Student: The target is a DUF4304 domain-containing protein from Flavobacteriaceae.

Target sequence: MNDQVIFNLEVNKLLKNKFKAENWSGVSPVFYKNDTSNLVKCIEIRKSVKQDNFYCYLSLYSNFKNSNAPKKLMDSNKQIFLVTLTPNKVTDTSYYWPLKENKAFNENQIHLLWEAITNHGEAFFNRFNNFPEPFLHIRPTDFKHGNVKLFNTYEVYNQFNYMNFLKEIYISLNEIDMATSFSKLAIETYRKKIEKNKLMTEKKYKKIIKAYLNFLDMP

Starting minibinder: MTLKKVLEKLFELVKDDPAGLIFFQDTVDVFNDDDSMDLKREARELLAEAGIDKEDQKKLKKEHKKKFEKGMEELEEIAEEMEEELE

Predicted complex (target, then binder):
């Protein structure tokens, strides 16, 4: 049996009913909540492939088209951000939850995970309770100075998706001028991406590889 | 070749080297490639699994300051060339 499958069975054994009692749907590795009309809140509990540990990720998916399937959301261009849950806080740096060849230790880690979800995960997600207000400070020009963060703090996974998400927000508010501005920004961003790939010549590729070999002290 | 495929090759070069993984995270930021954010996440996970936290990463960058500065300058120059060619 796959290590991820075994871990999911243990998480579900210990936490599935606790998630359900708090109005979360799904089973490990993905629990989700549709309590806001245009957002899906997701908690992913992912077992490491190589090590005895796991990660817990918190994410937000766009739901302006009323999609219901979390597996489509996991693979879609609708993910807005991904952040990491630790025992003490939410962060955009990695943190692993250790496991051992010790059943009691591992069960305790999963219980500590639940405590972190209810204390820090829920607090993080509650910042979106007044949706779309948390996003209304963002202007199209903000993207011209680099990647736009969530709460000026957390890295946003896909800036093109973020632009389209903001476009959909302003469509829903009937703010057509702002929606048009984000649409034009997204189109230009996509065009630049396509052209940038064409500009990745063999010469540039060789320069980049050489820079890496020099960094690694390799011939 | 796509930028993502270039970044995939770079990741394979550094996946066993902690300083290289940190340099790779900075590389993804320099080229600003949305398609490669999964690779950036994988680099973060490998660093965490190696027991290298945020403070350890800062220490590694200081220990290898000249290599990071030189390498990043070379990559930033290439990225700037590409941005100028887009205009």
């Amino acid at each position: 049996m796959n290590d991820q499958v075994i871990f999911n069975l243990e998480v579900n054994k210990l936490l599935k009913n606790k998630f359900k009692a708090e109005n979360w749907s799904g089973v490990s590795p993905v629990f989700y909540k549709n309590d806001t009309s245009n957002l899906v809140k997701c908690i992913e509990i992912r077992k490491s492939v190589k090590q005895d540990n796991f990660y817990c990720y918190l994410s937000l998916y766009s739901n302006f088209k009323n999609s219901n399937a979390p597996k489509k959301l996991m693979d879609s261009n609708k993910q807005i951000f991904l952040v990491t849950l630790t025992p003490n806080k939410v962060t955009d740096t990695s943190y692993y939850w250790p496991l051992k060849e010790n059943k009691a230790f591992n069960e305790n880690q999963i219980h500590l995970l639940w405590e972190a979800i209810t204390n820090h995960g829920e607090a993080f997600f509650n910042r979106f309770n007044n949706f779309p207000e948390p996003f209304l400070h963002i202007r199209p020009t903000d993207f011209k100075h680099g990647n736009v963060k969530l709460f000026n703090t957390y890295e946003v996974y896909n800036q093109f998706n973020y632009m389209n998400f903001l476009k959909e927000i302003y469509i829903s508010l009937n703010e057509i001028d702002m929606a048009t501005s984000f649409s034009k920004l997204a189109i230009e961003t996509y065009r630049k991406k396509i052209e940038k790939n064409k500009l990745m010549t063999e010469k540039k590729y060789k320069k980049i590889i050489k820079a890496y070999l020099n960094f690694l002290d390799m011939p | 070749m796509t930028l993502k495929k270039v970044l995939e090759k770079l990741f394979e070069l550094v996946k066993d080297d902690p300083a290289g993984l940190i340099f790779f995270q900075d590389t993804v930021d320099v080229f600003n490639d949305d398609d490669s954010m999964d690779l950036k996440r994988e680099a973060r996970e490998l660093l965490a699994e190696a027991g290298i936290d945020k403070e350890d990463q800062k220490k590694l960058k200081k220990e290898h300051k000249k290599k990071f500065e030189k390498g990043m300058e070379e990559l930033e120059e290439i990225a700037e060339e590409m941005e100028e060619e887009l205009e």

Every structure and binding effect discussed here is computed, not measured.

In the first round, what does Ile78Lys do in the binder's fourth helix?

Tutor: It is predicted to weaken binding. Ile78 packs against the target's Lys204, Lys207 and Ile208, while lysine keeps only the latter two. A positive charge probably sits less comfortably than a hydrophobic group beside those target lysines.

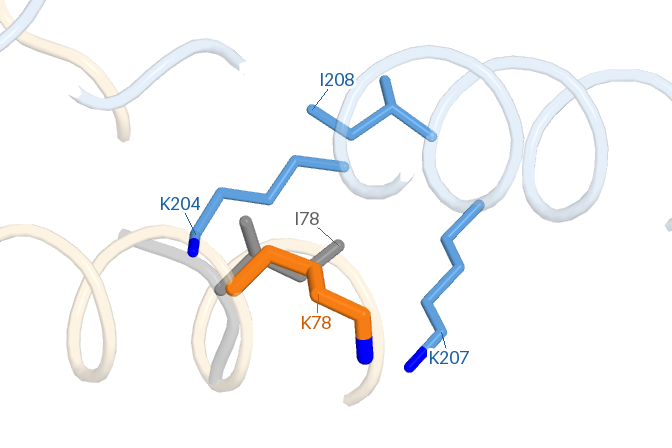
Ile78Lys beside target Lys204, Lys207 and Ile208, with the old side chain gray, the new one orange and target residues blue. Only one of the repeated predictions is pictured each time, with dashes for its possible hydrogen bonds; only those that persist from model to model count as bonds in the text.

Student: What about Arg44Trp, in the third helix?

Tutor: Computed binding goes down. Arg44 hydrogen-bonds to the target's Asp92 backbone. Tryptophan gives that up, though it rests against target Tyr57 and Ser94. The binder's neighboring Glu45 also loses hydrogen bonds to target Tyr55 and Tyr57, so the bulky ring may disturb this polar network.

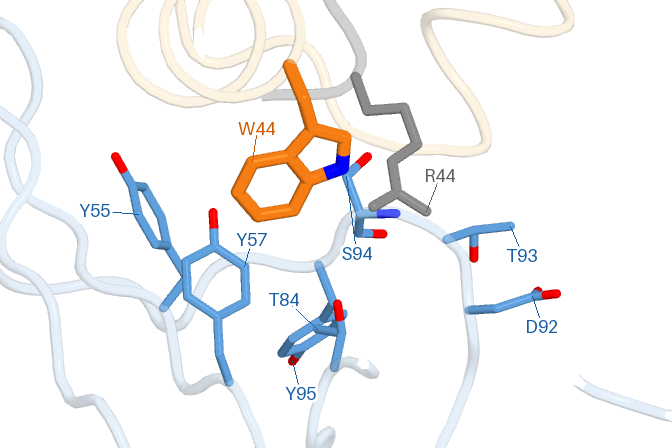
Arg44Trp with target Tyr55, Tyr57, Asp92 and Ser94.

Student: And Lys67Ser, in the fourth helix?

Tutor: That makes a poorer predicted binder. Lys67 forms a salt bridge with the target's Asp217 and a hydrogen bond to its Phe215 backbone. Serine touches Phe215 and Met218 but makes neither bond, presumably because it is short and uncharged.

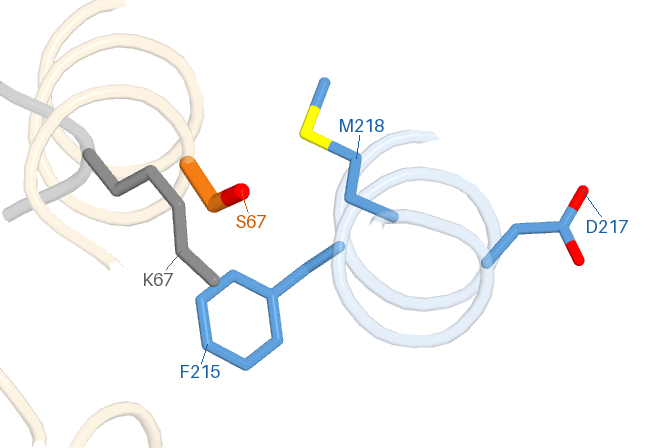
Lys67Ser with target Phe215, Asp217 and Met218.

Student: How does Ala48Glu fare, in the third helix?

Tutor: It is predicted to be deleterious. Ala48 only grazes the target's Tyr55, Ser94 and Tyr96. Glutamate hydrogen-bonds to Ser94 and packs against Tyr96, but the binder's Arg44 and Asp34 each lose a hydrogen bond to the target backbone. Accommodating the longer side chain may cost more than its contacts repay.

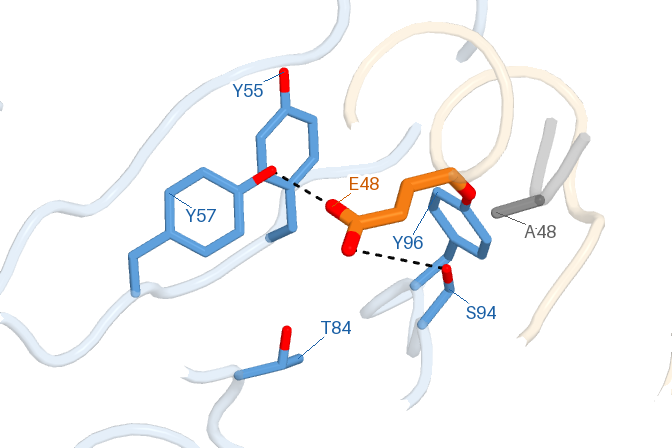
Ala48Glu with target Tyr55, Ser94 and Tyr96.

Student: What happens with Gln25Ile, in the second helix?

Tutor: Computed binding goes up, and the mutation joins the working design. Neither residue makes lasting contact with the target. Elsewhere, binder Asp35 gains packing against target Lys193 and binder Glu49 against target Tyr96, while binder Asp29 approaches the like-charged target Glu155. The effect may be indirect, and these contacts do not clearly explain it.

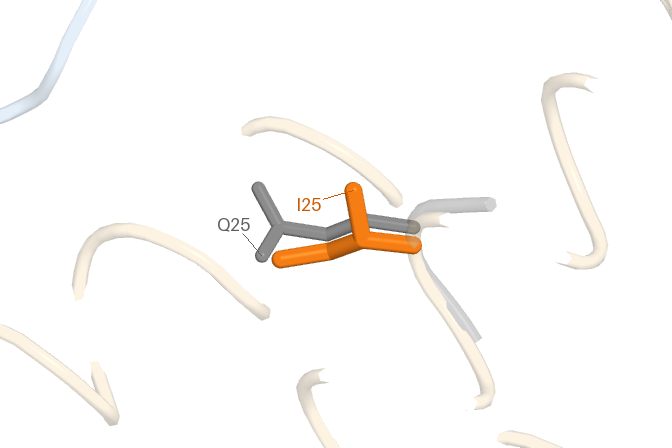
Gln25Ile, with no target residue near enough to draw.

Student: Next comes Lys54Gln, in the fourth helix.

Tutor: This is predicted to strengthen binding, so it is carried forward too. Lys54 hardly reaches the target's Thr93, whereas glutamine packs against it. A shorter, neutral side chain may settle more readily beside that small polar residue.

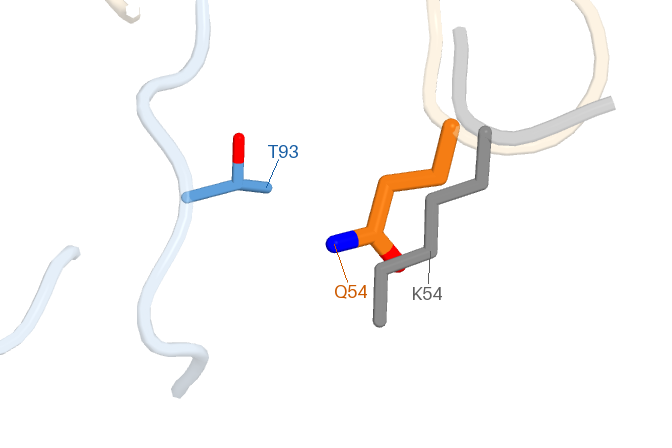
Lys54Gln with target Thr93.

Student: What does Glu45Leu do in the third helix?

Tutor: It is predicted to diminish binding sharply. Glu45 forms a salt bridge with the target's Arg46, hydrogen-bonds to Tyr57 and leans on Tyr55. Leucine packs against both tyrosines but can make neither side-chain bond, which suggests that hydrophobic contact cannot replace the carboxylate. The binder's Asn32 also loses its hydrogen bond to target Asn147.

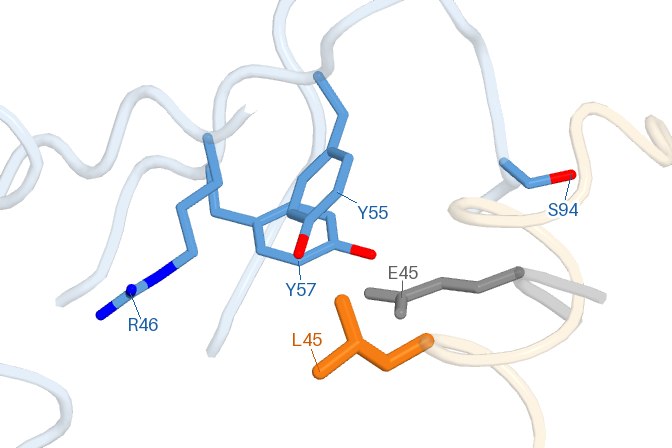
Glu45Leu with target Arg46, Tyr55, Tyr57 and Ser94.

Student: And Asp34Ser, in the loop before that helix?

Tutor: The result is a poorer predicted binder. Asp34 lies against the target's Asn158 and Gln159 and hydrogen-bonds to the backbone of Gln159 and Phe160. Serine loses all of this and merely brushes Tyr157 and Lys193. A carboxylate suits exposed backbone NH groups at the start of a helix, which is probably its role here.

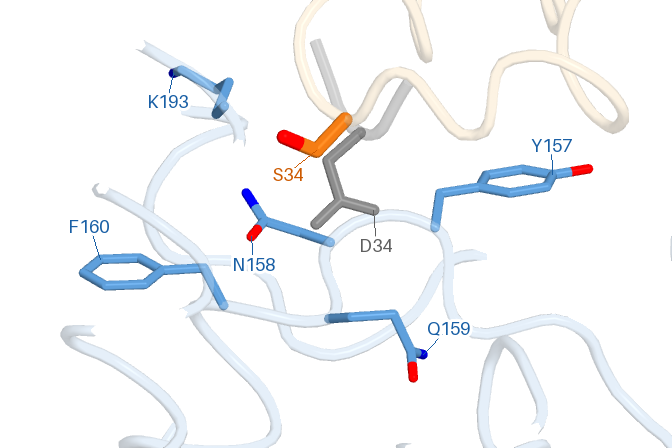
Asp34Ser with target Tyr157, Asn158, Gln159, Phe160 and Lys193.

Student: How about Ala48Phe?

Tutor: Computed binding goes down steeply. In the working design, Ala48 rests against the target's Ser94. Phenylalanine adds contact with Tyr96, but the binder's Asp38 loses its hydrogen bond to target Tyr157, and binder Arg41 loses its packing on target Tyr57. As with glutamate, extra bulk seems to unsettle the third helix.

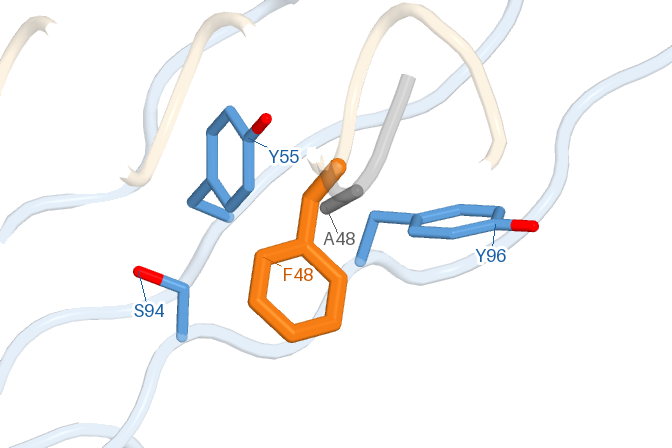
Ala48Phe with target Tyr55, Ser94 and Tyr96.

Student: What comes of Leu86Tyr, near the binder's C-terminus?

Tutor: It is predicted to be neutral and is not kept. Leu86 packs against the target's Glu195, Lys196 and Leu199. Tyrosine retains Glu195 and exchanges the others for Lys192, which also forms a salt bridge with the binder's Glu83. The gains and losses appear to balance.

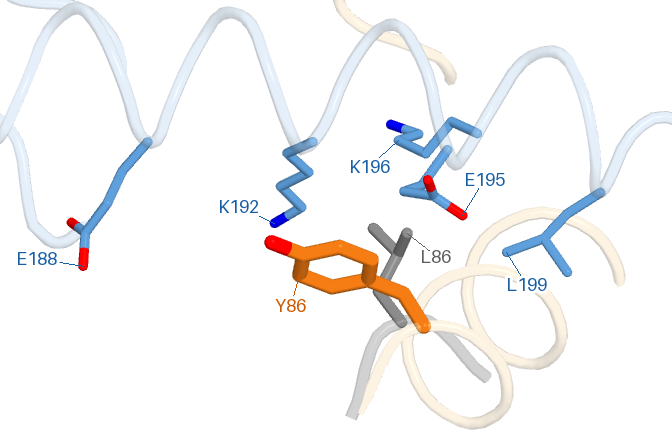
Leu86Tyr with target Lys192, Glu195, Lys196 and Leu199.

Student: And Val14Tyr, in the first helix?

Tutor: That is a much poorer predicted binder. Val14 nestles against the target's Tyr212 and Leu216. Tyrosine makes no stable target contact, and the binder adopts a different pose. The ring is probably too large for a hydrophobic spot that valine fits.

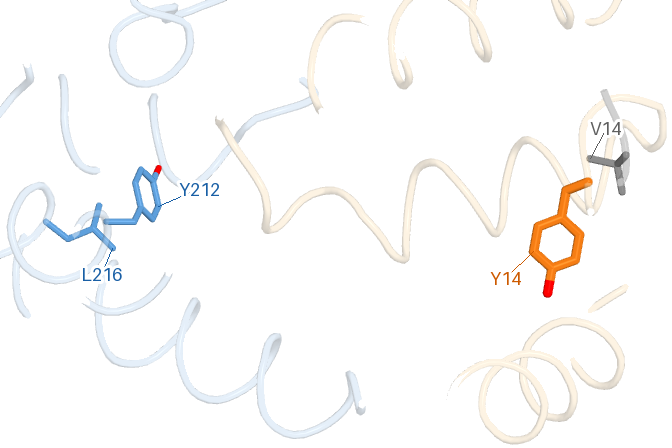
Val14Tyr with target Tyr212 and Leu216.

Student: What does Glu81Asp do in the fourth helix?

Tutor: Computed binding stays about the same, and so Glu81 remains. It only skims the target's Lys204 and Lys207, and the shorter aspartate has no consistent contact. There seems to be little to lose here.

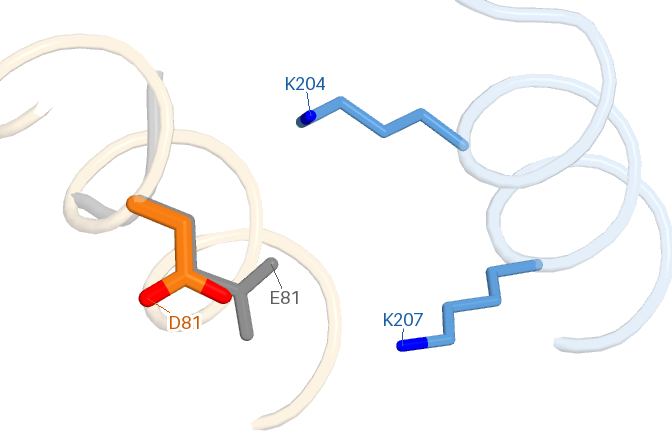
Glu81Asp with target Lys204 and Lys207.

Student: How does Thr2Ser fare, near the N-terminus?

Tutor: It is predicted to be neutral, leaving the working design unchanged. Thr2 packs against the target's Asn197, which serine, lacking the methyl group, scarcely touches. The binder's Arg44 also loses its bond to the target's Asp92 backbone, so neither contact looks essential.

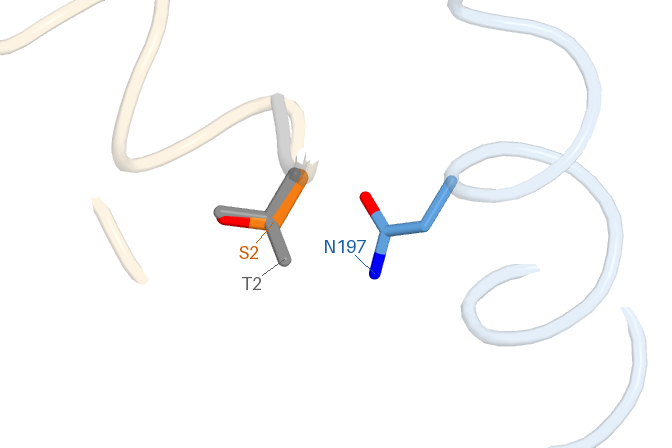
Thr2Ser with target Asn197.

Student: What about Glu45Asp?

Tutor: This is predicted to weaken binding greatly. Aspartate keeps the charge and hydrogen-bonds to the target's Tyr57 and Ser94, but loses the Arg46 salt bridge and the Tyr55 packing. Binder Asn32 again loses its bond to target Asn147. Both leucine and aspartate break the salt bridge, suggesting that the position needs glutamate's charge and its reach together.

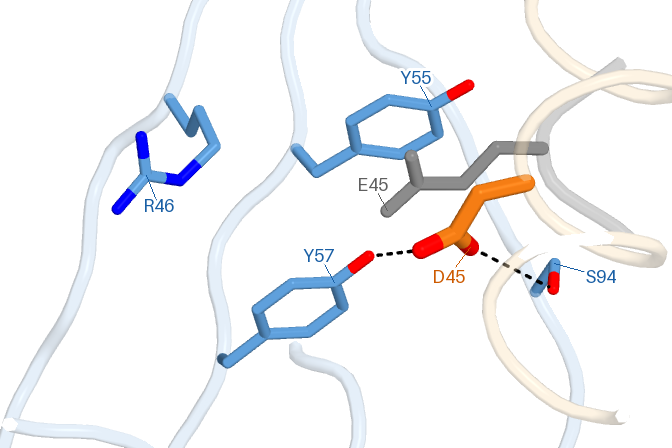
Glu45Asp with target Arg46, Tyr55, Tyr57 and Ser94.

Student: And Met37Phe, in the third helix?

Tutor: It is predicted to boost binding and enters the working design. Met37 packs only against the target's Tyr157, while phenylalanine also reaches Leu82 and Val156. The broad ring likely covers this hydrophobic patch more fully. The gain comes even though binder Arg44 loses its bond to target Asp92.

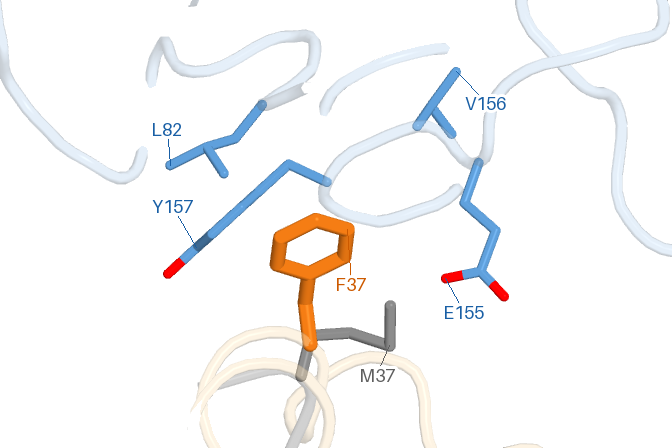
Met37Phe with target Leu82, Glu155, Val156 and Tyr157.

Student: What does Ala48Glu do in this working design?

Tutor: It is predicted to be strongly deleterious. Glutamate packs against the target's Ser94, as alanine does, but the binder's Phe37 loses target Leu82 and Val156, and binder Asp38 loses its hydrogen bond to target Tyr157. Once more, enlarging position 48 seems to disrupt contacts further along the helix.

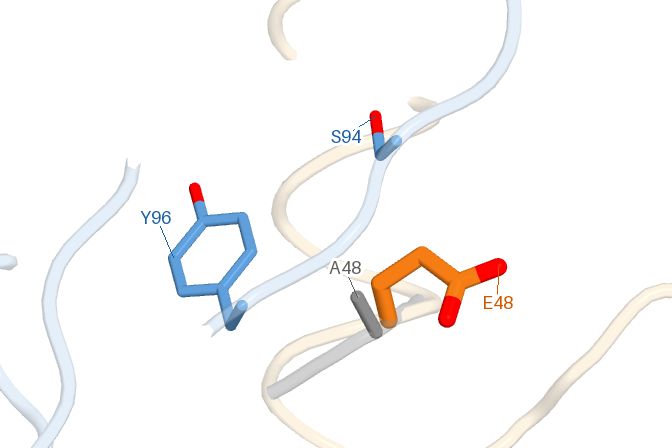
Ala48Glu with target Ser94 and Tyr96.

Student: Which design comes out best overall?

Tutor: The one carrying Gln25Ile, Met37Phe and Lys54Gln. It is a far better predicted binder than the starting design, and its interface is modelled with confidence.

Final sequence: MTLKKVLEKLFELVKDDPAGLIFFIDTVDVFNDDDSFDLKREARELLAEAGIDQEDQKKLKKEHKKKFEKGMEELEEIAEEMEEELE

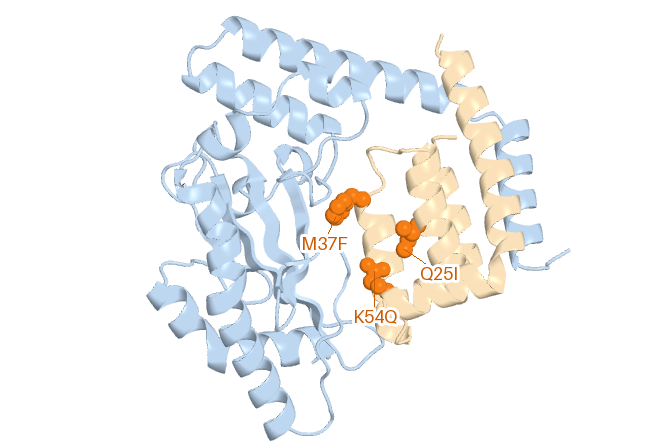
The whole final complex, with the target pale blue, the binder pale orange and the side chains that differ from the start as orange spheres.

Student: So what does this target want from a binder?

Tutor: The predictions favor well-fitted hydrophobic side chains: a compact valine at binder position 14 against target Tyr212 and Leu216, phenylalanine at 37 over target Leu82, Val156 and Tyr157, and isoleucine at 78 against target Ile208 and its neighboring lysines.

They also favor polar groups with the right reach: the binder's Glu45 for target Arg46 and Tyr57, its Asp34 for the backbone of target Gln159 and Phe160, and its Lys67 for target Asp217. Glutamine is preferred at binder position 54, beside target Thr93, and isoleucine at 25, for reasons that remain unclear. Positions 2, 81 and 86 tolerate the substitutions tried.

The changes to avoid, by these predictions, are large rings at 14 or 44, a positive charge at 78, shortening or neutralizing the side chains at 34, 45 and 67, and replacing the small Ala48 with something bulky, even when that adds contacts of its own.